Designing a minibinder against a DUF4258 domain-containing protein

A phenylalanine stands out on one strand of our target, a DUF4258 domain-containing protein from candidate-phyla bacteria, and a 93-residue minibinder gathers side chains around its ring. Nothing here has been measured: structures and effects on binding are all computed predictions.

The target sequence: MELKFNYGKRELYLSHHAADRMFQRAGCRDIKEVSEKTAEIINNGFAAKIKLSRGTETVIAYKDFCIHIRENTITTVKYNNAYFCAA

The starting binder: GEITLDQALSFIAFIANYGPEIDVSSVVRFVVRALKSGISPEIIVKGFTNKKRAKKLLKEVAKVLEKEDPKAVKNVKELIKVAKEYGIKIKPQ

Modelled complex:
């Protein structure tokens, strides 16, 4: 099952790896929670480009998490460390 | 558009974690929106982990705001003042 998300005029696809990270890192317990958490980050987060050795990614950061995007695929989910301390 | 405090804190944490890897124009865009949204300069400066990069960033922010929203120039001056208190040196233009 592929999860799709609207992002402006684009569709983003959640990779299997990123879904695994949603289960592992975001505490998601099922596909519904994966979908809801991913959408929350997309709809509320702030997008930025980061330059990596393998190329540029778009990252959307919201609260405790950020998602990494290459082209139209969400490739992984990472912790947005220190978010709680900024409060 | 306006951003919320949660959105600002989220991106400030992101800046602190990824620093030099973040495209400068993305950070400029964020700071401009945060200042226009009334986000406290003391919160914004928490994302400045590299003093040289912060100085370049604030010069670009000032240029954008002077052009796009002259009413926000006061907010840039306040941000520069707070940044200096945190040890970030900003040369006059």
């Amino acid at each position: 099952m592929e999860l799709k998300f609207n992002y402006g005029k684009r569709e983003l696809y959640l990779s299997h790896h990123a879904a695994d990270r949603m289960f592992q890192r975001a505490g998601c317990r099922d596909i519904k929670e994966v979908s809801e958490k991913t959408a929350e980050i997309i709809n509320n987060g702030f997008a930025a480009k980061i330059k990596l050795s393998r190329g540029t990614e778009t990252v959307i950061a919201y609260k405790d998490f950020c998602i990494h995007i290459r082209e139209n695929t969400i490739t992984t989910v990472k912790y947005n460390n220190a978010y709680f301390c900024a409060a | 558009g306006e951003i919320t405090l949660d959105q600002a804190l989220s991106f400030i944490a992101f800046i602190a974690n990824y620093g030099p890897e973040i495209d400068v124009s993305s950070v400029v865009r964020f700071v401009v929106r945060a200042l226009k949204s009334g986000i406290s300069p003391e919160i914004i400066v928490k994302g400045f982990t590299n003093k040289k990069r912060a100085k370049k960033l604030l010069k670009e922010v000032a240029k954008v705001l002077e052009k796009e929203d002259p009413k926000a120039v006061k907010n840039v001056k306040e941000l520069i003042k707070v940044a200096k208190e945190y040890g970030i040196k900003i040369k006059p233009q």

That phenylalanine is target F46, met by binder F11, F30 and R33. The binder's first helix lies across the target's strands and reaches its C-terminal region, while a binder loop pairs backbone to backbone with target K49 and K51. All mutations are in the binder. Each mutant is built on and compared with the best design so far, the incumbent.

Would S26R tighten or loosen the predicted grip on the target?

Result: Loosen it. Binder S26, in the second helix, sits against target A48 and hydrogen-bonds to the backbone of target K49. With arginine, no reliable complex emerges, perhaps because so long a side chain cannot fit this close to the strand.

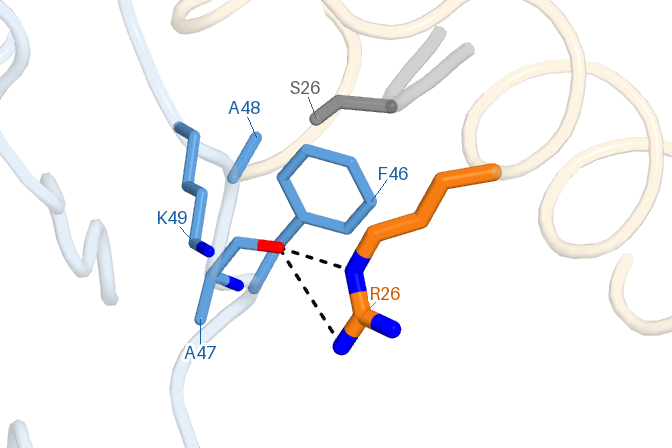
S26R near target F46, A47, A48 and K49, with the old side chain gray, the new one orange and target residues blue. Only one of the repeated predictions is pictured each time, with dashes for its possible hydrogen bonds; a bond that most other predictions lack is treated as absent in the text.

What is the predicted effect of Q7F/E21F/S26G on binding?

Result: Negative. Binder Q7 in the first helix, E21 in the loop and S26 hydrogen-bond to the target backbone at N44, K51 and K49, respectively. The mutant cannot be placed with confidence. None of its new side chains can hydrogen-bond, but we cannot apportion the blame.

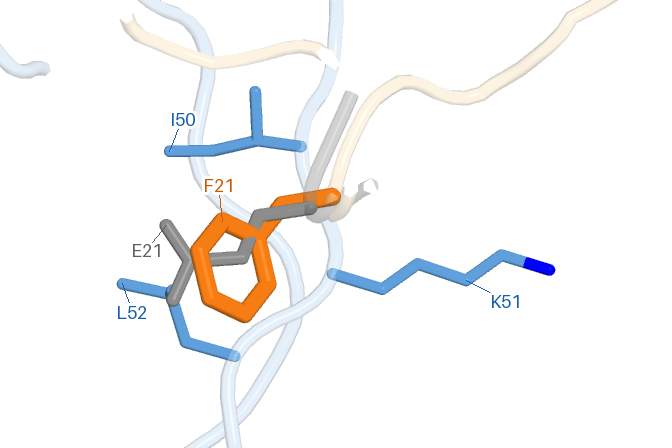
E21F beside target I50, K51 and L52.

Can you say whether S10A raises predicted binding?

Result: It doesn't; it lowers it. Binder S10, in the first helix, touches target Y62, hydrogen-bonds to the backbone of target K63, and bonds through its own backbone to target N80. Alanine removes only the hydroxyl, yet the docking becomes uncertain, suggesting that this group helps anchor the helix.

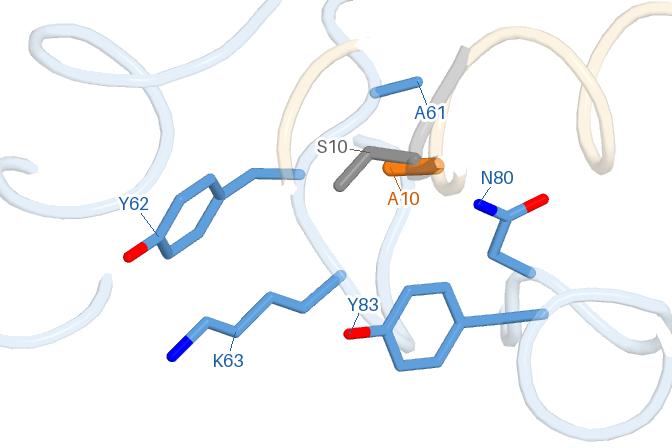
S10A among target Y62, K63 and N80.

Does S10D weaken or strengthen the modelled association?

Result: Weakens it. No dependable arrangement replaces serine's contacts with target Y62, K63 and N80. Aspartate is polar, but its charged side chain cannot donate a hydrogen bond. Taken with alanine, this points to a need for a small donor.

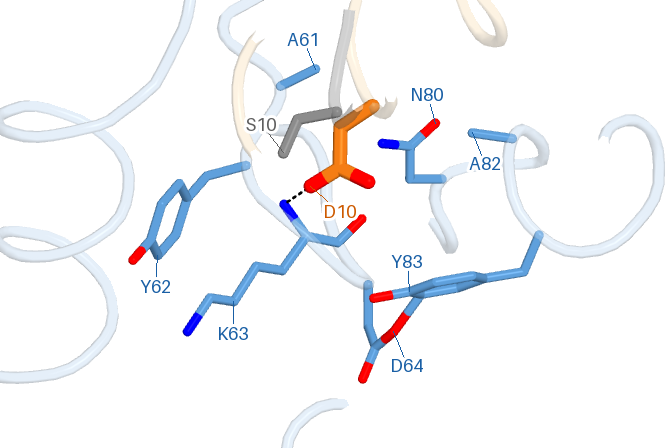
S10D with target Y62, K63, D64 and N80.

Is predicted binding lower or higher after F14M?

Result: Higher, and this mutant replaces the starting design as incumbent. Binder F14, in the first helix, contacts target I50, V59 and A61. Methionine keeps V59 and A61, trades I50 for A48, and gives up a backbone hydrogen bond to target N80. Meanwhile binder Y18 gains target V59 and C66. A flexible hydrophobic chain may let the helix settle better against the strands.

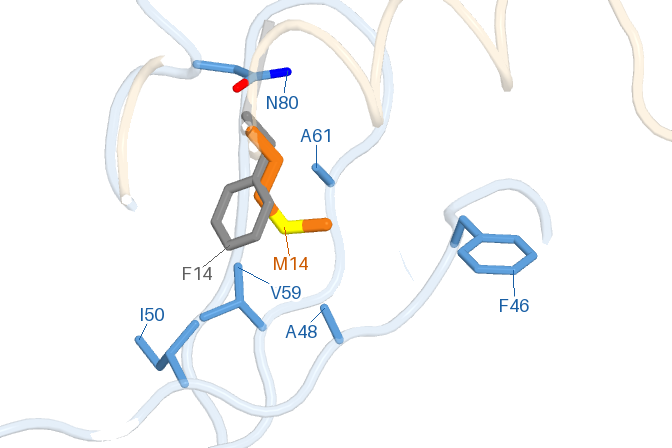
F14M facing target A48, I50, V59 and A61.

Should we expect Q7L to tighten or loosen the grip?

Result: Loosen it. Binder Q7 rests against target N44 and hydrogen-bonds to its backbone. Leucine lies against target G45 and F46 instead, and binder R29 also reaches F46. The added packing apparently does not repay the lost polar anchor.

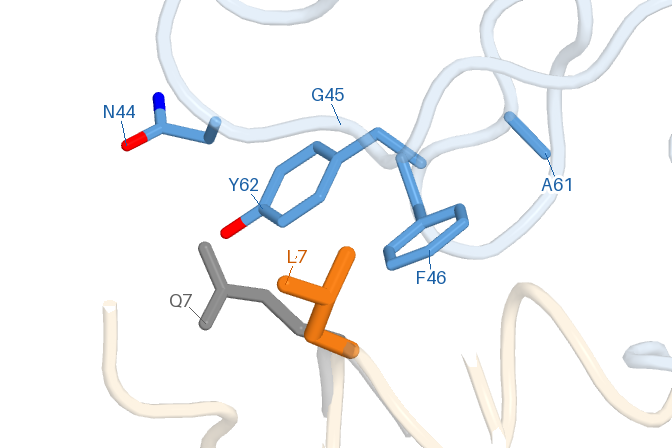
Q7L near target N44, G45 and F46.

What is the computed effect of F30I on binding?

Result: Negative. Both residues touch target F46 from the second helix. Binder Q7 even gains contact with F46, and binder N17 a hydrogen bond to the backbone of target A82. The contacts do not explain the loss, though a ring may fit F46 better than a branched chain does.

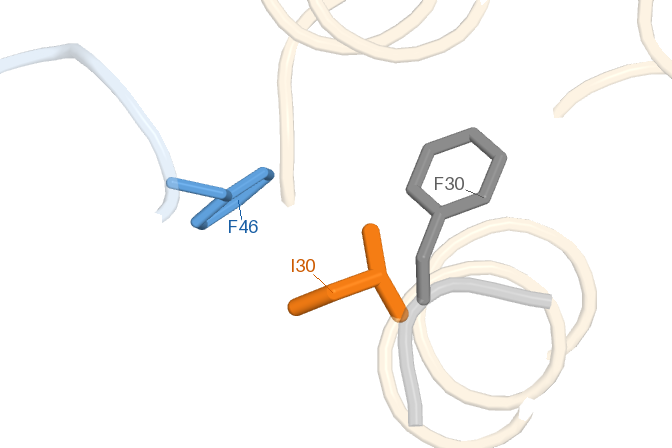
F30I next to target F46.

Does F48M raise predicted binding?

Result: It does, and it joins F14M in the incumbent. Binder position 48 lies in a loop, and neither residue there holds a lasting contact with the target. Elsewhere, binder I22 comes to rest against target A48, so the benefit may be indirect, through the binder's own packing.

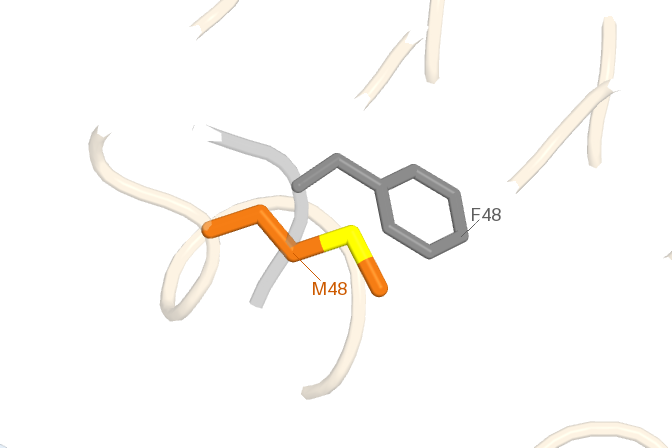
F48M, with no target residue near enough to draw.

Is N75Y predicted to weaken or strengthen the association?

Result: Weakens it. This position in the binder's fifth helix is off the interface before and after. The contact between binder I22 and target A48 disappears, hinting that a bulky replacement can disturb the binding face from a distance.

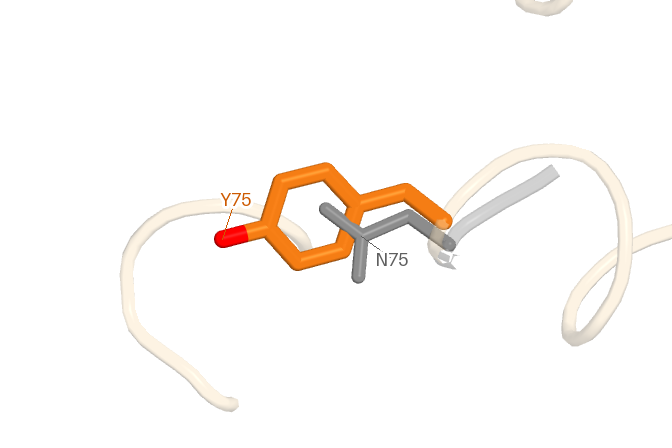
N75Y, with no target residue in drawing range.

After I90L, is modelled binding lower or higher?

Result: Neither; essentially the same, so the incumbent stays. Neither residue engages the target from this binder loop, and exchanging similar hydrophobic side chains probably disturbs little.

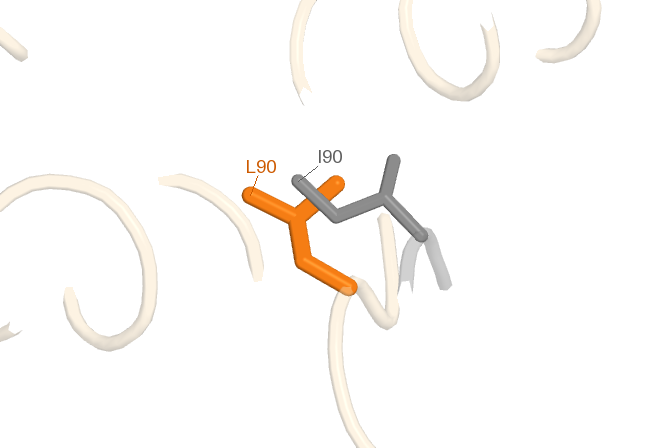
I90L, with no target residue close enough to show.

Would Q7I/S10D/N17K tighten or loosen the computed grip?

Result: Loosen it, and greatly. In the incumbent's first helix, Q7 and S10 hydrogen-bond to the target backbone at N44 and K63, and N17 bonds to target N80. The mutant has no trustworthy placement. S10D has already hurt alone, as has another hydrophobic residue at position 7, but the share of N17K is unknown.

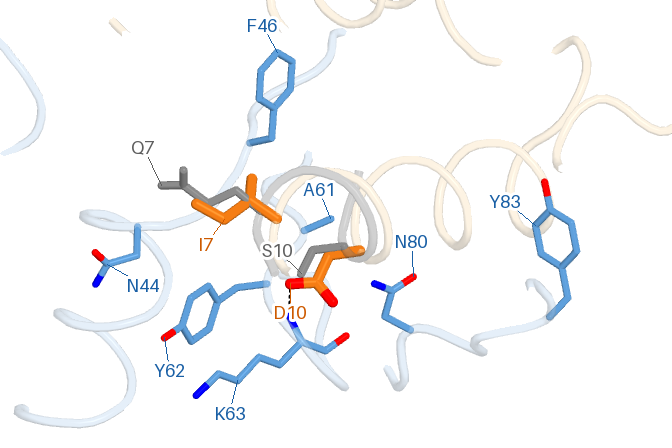
S10D and Q7I with target N44, F46, Y62, K63 and N80.

What verdict describes the predicted effect of M14R on binding?

Result: Negative, and strongly so. Binder M14 nestles against target A48, V59 and A61, whereas arginine yields no convincing complex. This patch accepts phenylalanine and prefers methionine, so the likely trouble is burying a charge among nonpolar side chains.

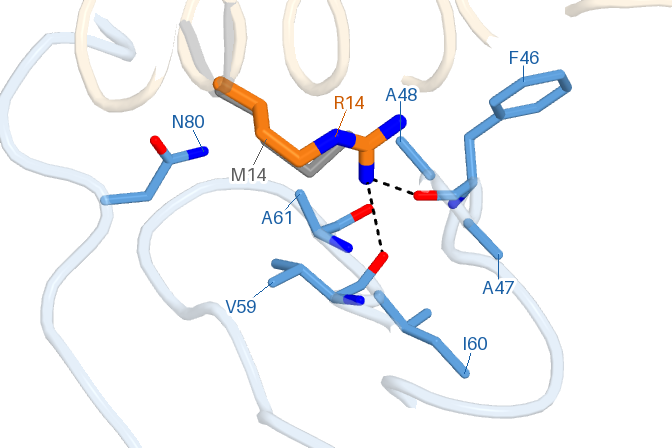
M14R facing target A48, V59 and A61.

Would you say E21Q raises modelled binding?

Result: It doesn't; binding is predicted to be flat, and E21 stays. Both residues make the same backbone-to-backbone hydrogen bond with target K51, which presumably has no need of the side chain's charge.

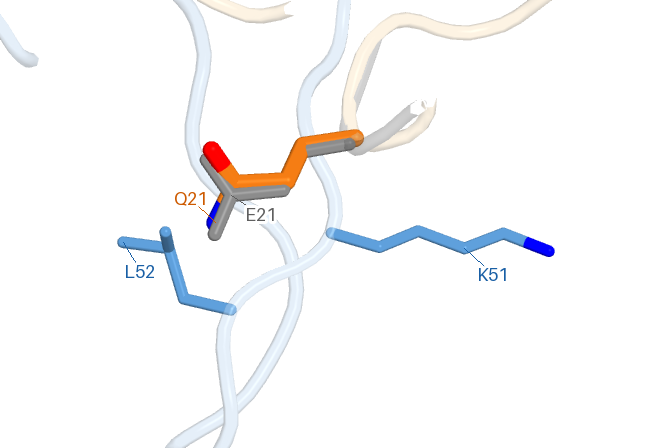
E21Q beside target K51 and L52.

Does R29N/E42N/E60K weaken or strengthen the predicted association?

Result: Strengthens it, and all three mutations enter the incumbent. In the binder's second helix, R29 has no persistent target contact by now, and asparagine only grazes target F46. Binder positions 42 and 60, in the third and fourth helices, remain off the interface. Binder Q7 gains a hydrogen bond to the backbone of target G45, and binder S10 meets target A61, while binder I22 leaves target A48. The first helix may sit better, but no single mutation can claim the credit.

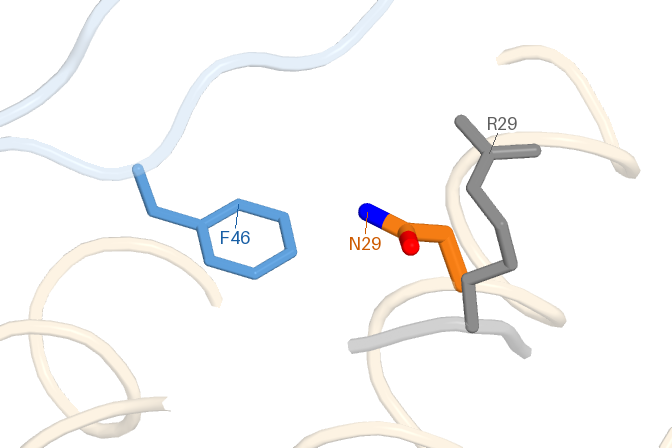
R29N near target F46.

Is computed binding lower or higher with T49Y?

Result: Neither; about the same, and the mutation is not kept. Neither residue at this binder loop position settles against the target. The backbone of binder M14 gains a hydrogen bond to target N80, with no evident benefit.

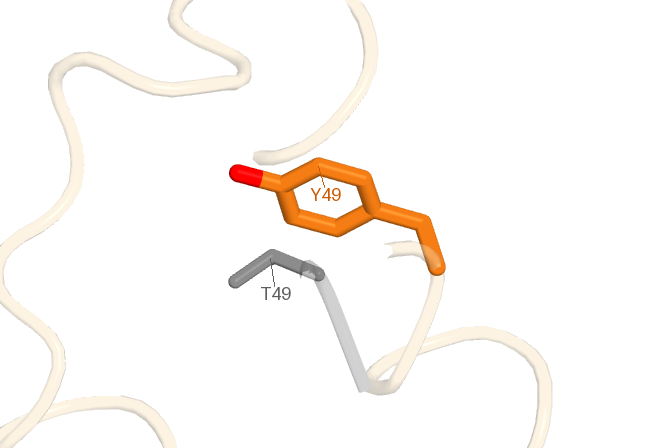
T49Y, with no target residue near enough to appear.

Is S26D expected to tighten or loosen the grip?

Result: Loosen it. Aspartate preserves serine's contacts with target A48 and K49 and adds a salt bridge to K49. However, binder D23 loses its packing and salt bridge with target K51, and binder Q7 its bond to target G45. The new charge pair seems to cost more than it brings, and as with arginine, a larger, charged residue does worse than serine.

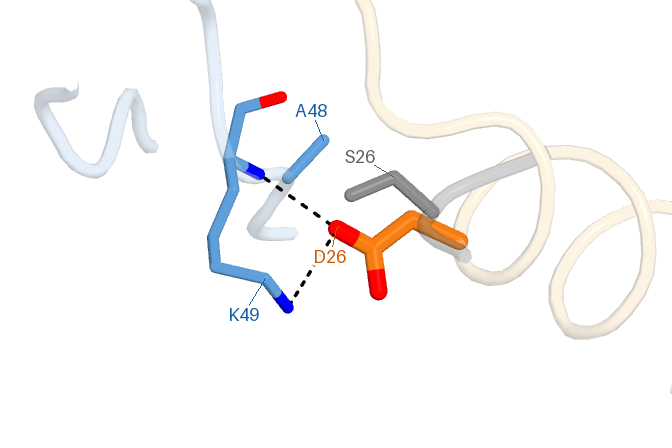
S26D against target A48 and K49.

What is the modelled effect of T4S on binding?

Result: Negative, by a wide margin. Binder position 4 lies in the loop before the first helix, and neither residue keeps in contact with the target. The contacts offer no explanation for why losing a methyl group costs so much.

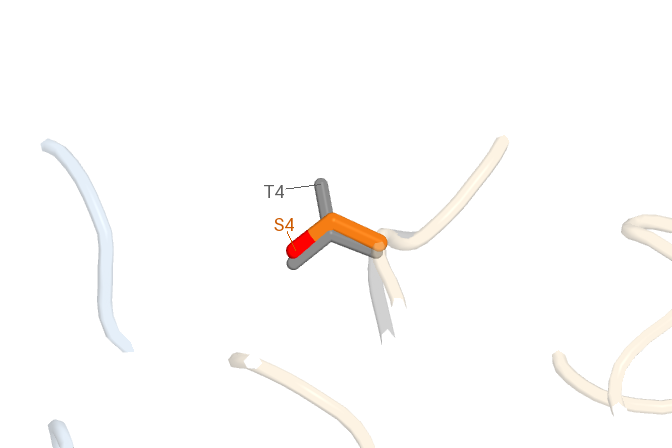
T4S, with no target residue close enough to draw.

Can you say whether Y18N raises computed binding?

Result: It doesn't; it lowers it sharply. From the first helix, binder Y18 spreads over target I50, V59, C66 and H68 and hydrogen-bonds to H68. Asparagine retains only I50. Binder Q7 also loses its bond to target G45, although the backbone of binder M14 gains one to target N80. A short amide probably cannot cover the surface that the ring does.

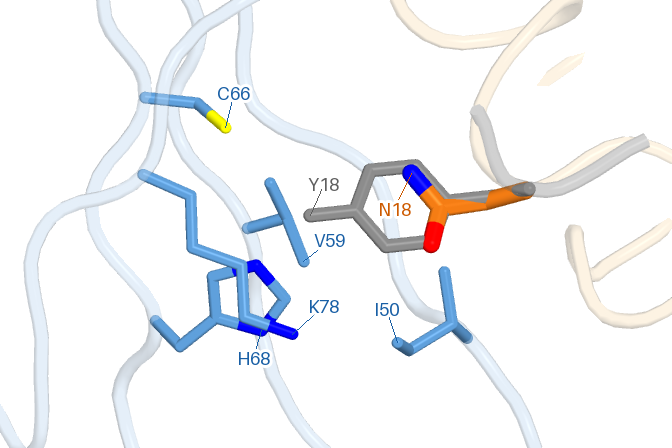
Y18N among target I50, V59, C66 and H68.

The best design overall carries F14M/R29N/E42N/F48M/E60K. It is predicted to bind far better than the start, with a confidently modelled interface.

Its sequence: GEITLDQALSFIAMIANYGPEIDVSSVVNFVVRALKSGISPNIIVKGMTNKKRAKKLLKKVAKVLEKEDPKAVKNVKELIKVAKEYGIKIKPQ

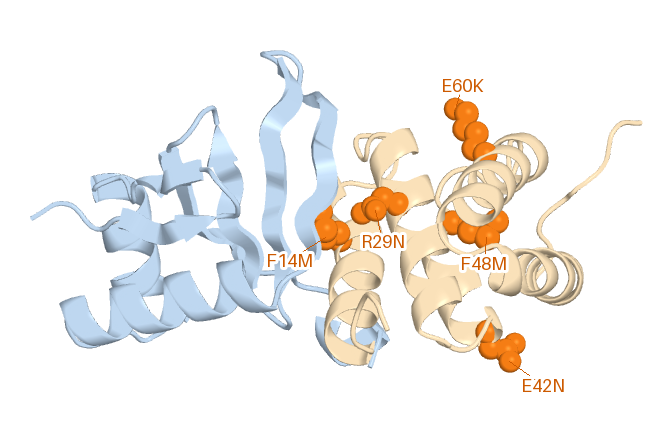
The whole final complex, with the target pale blue, the binder pale orange and side chains that differ from the start as orange spheres.

So what does this target want? The predictions favor hydrophobic cover for its strands: a flexible methionine at binder position 14 over target A48, V59 and A61, a tyrosine at 18 reaching target I50, V59, C66 and H68, and a phenylalanine at 30 against target F46. Around these they favor neutral hydrogen-bond donors that meet the target's backbone, namely glutamine at binder position 7 and small serines at 10 and 26.

The binder's loop pairs with target K51 and K49 through the backbones of E21 and D23, and glutamine serves about as well at 21. The modelled interface also uses binder F11 against target F46, binder N17 bonded to target N80, and the salt bridge from binder D23 to target K51, though none of these positions is tested alone.

The predictions argue against charge at binder positions 10, 14 and 26, against exchanging the polar anchors for hydrophobic residues, and against shrinking Y18. Away from the interface, they favor methionine at binder position 48 and the combined R29N/E42N/E60K, and they favor keeping binder T4 and N75, since a residue can matter without touching the target.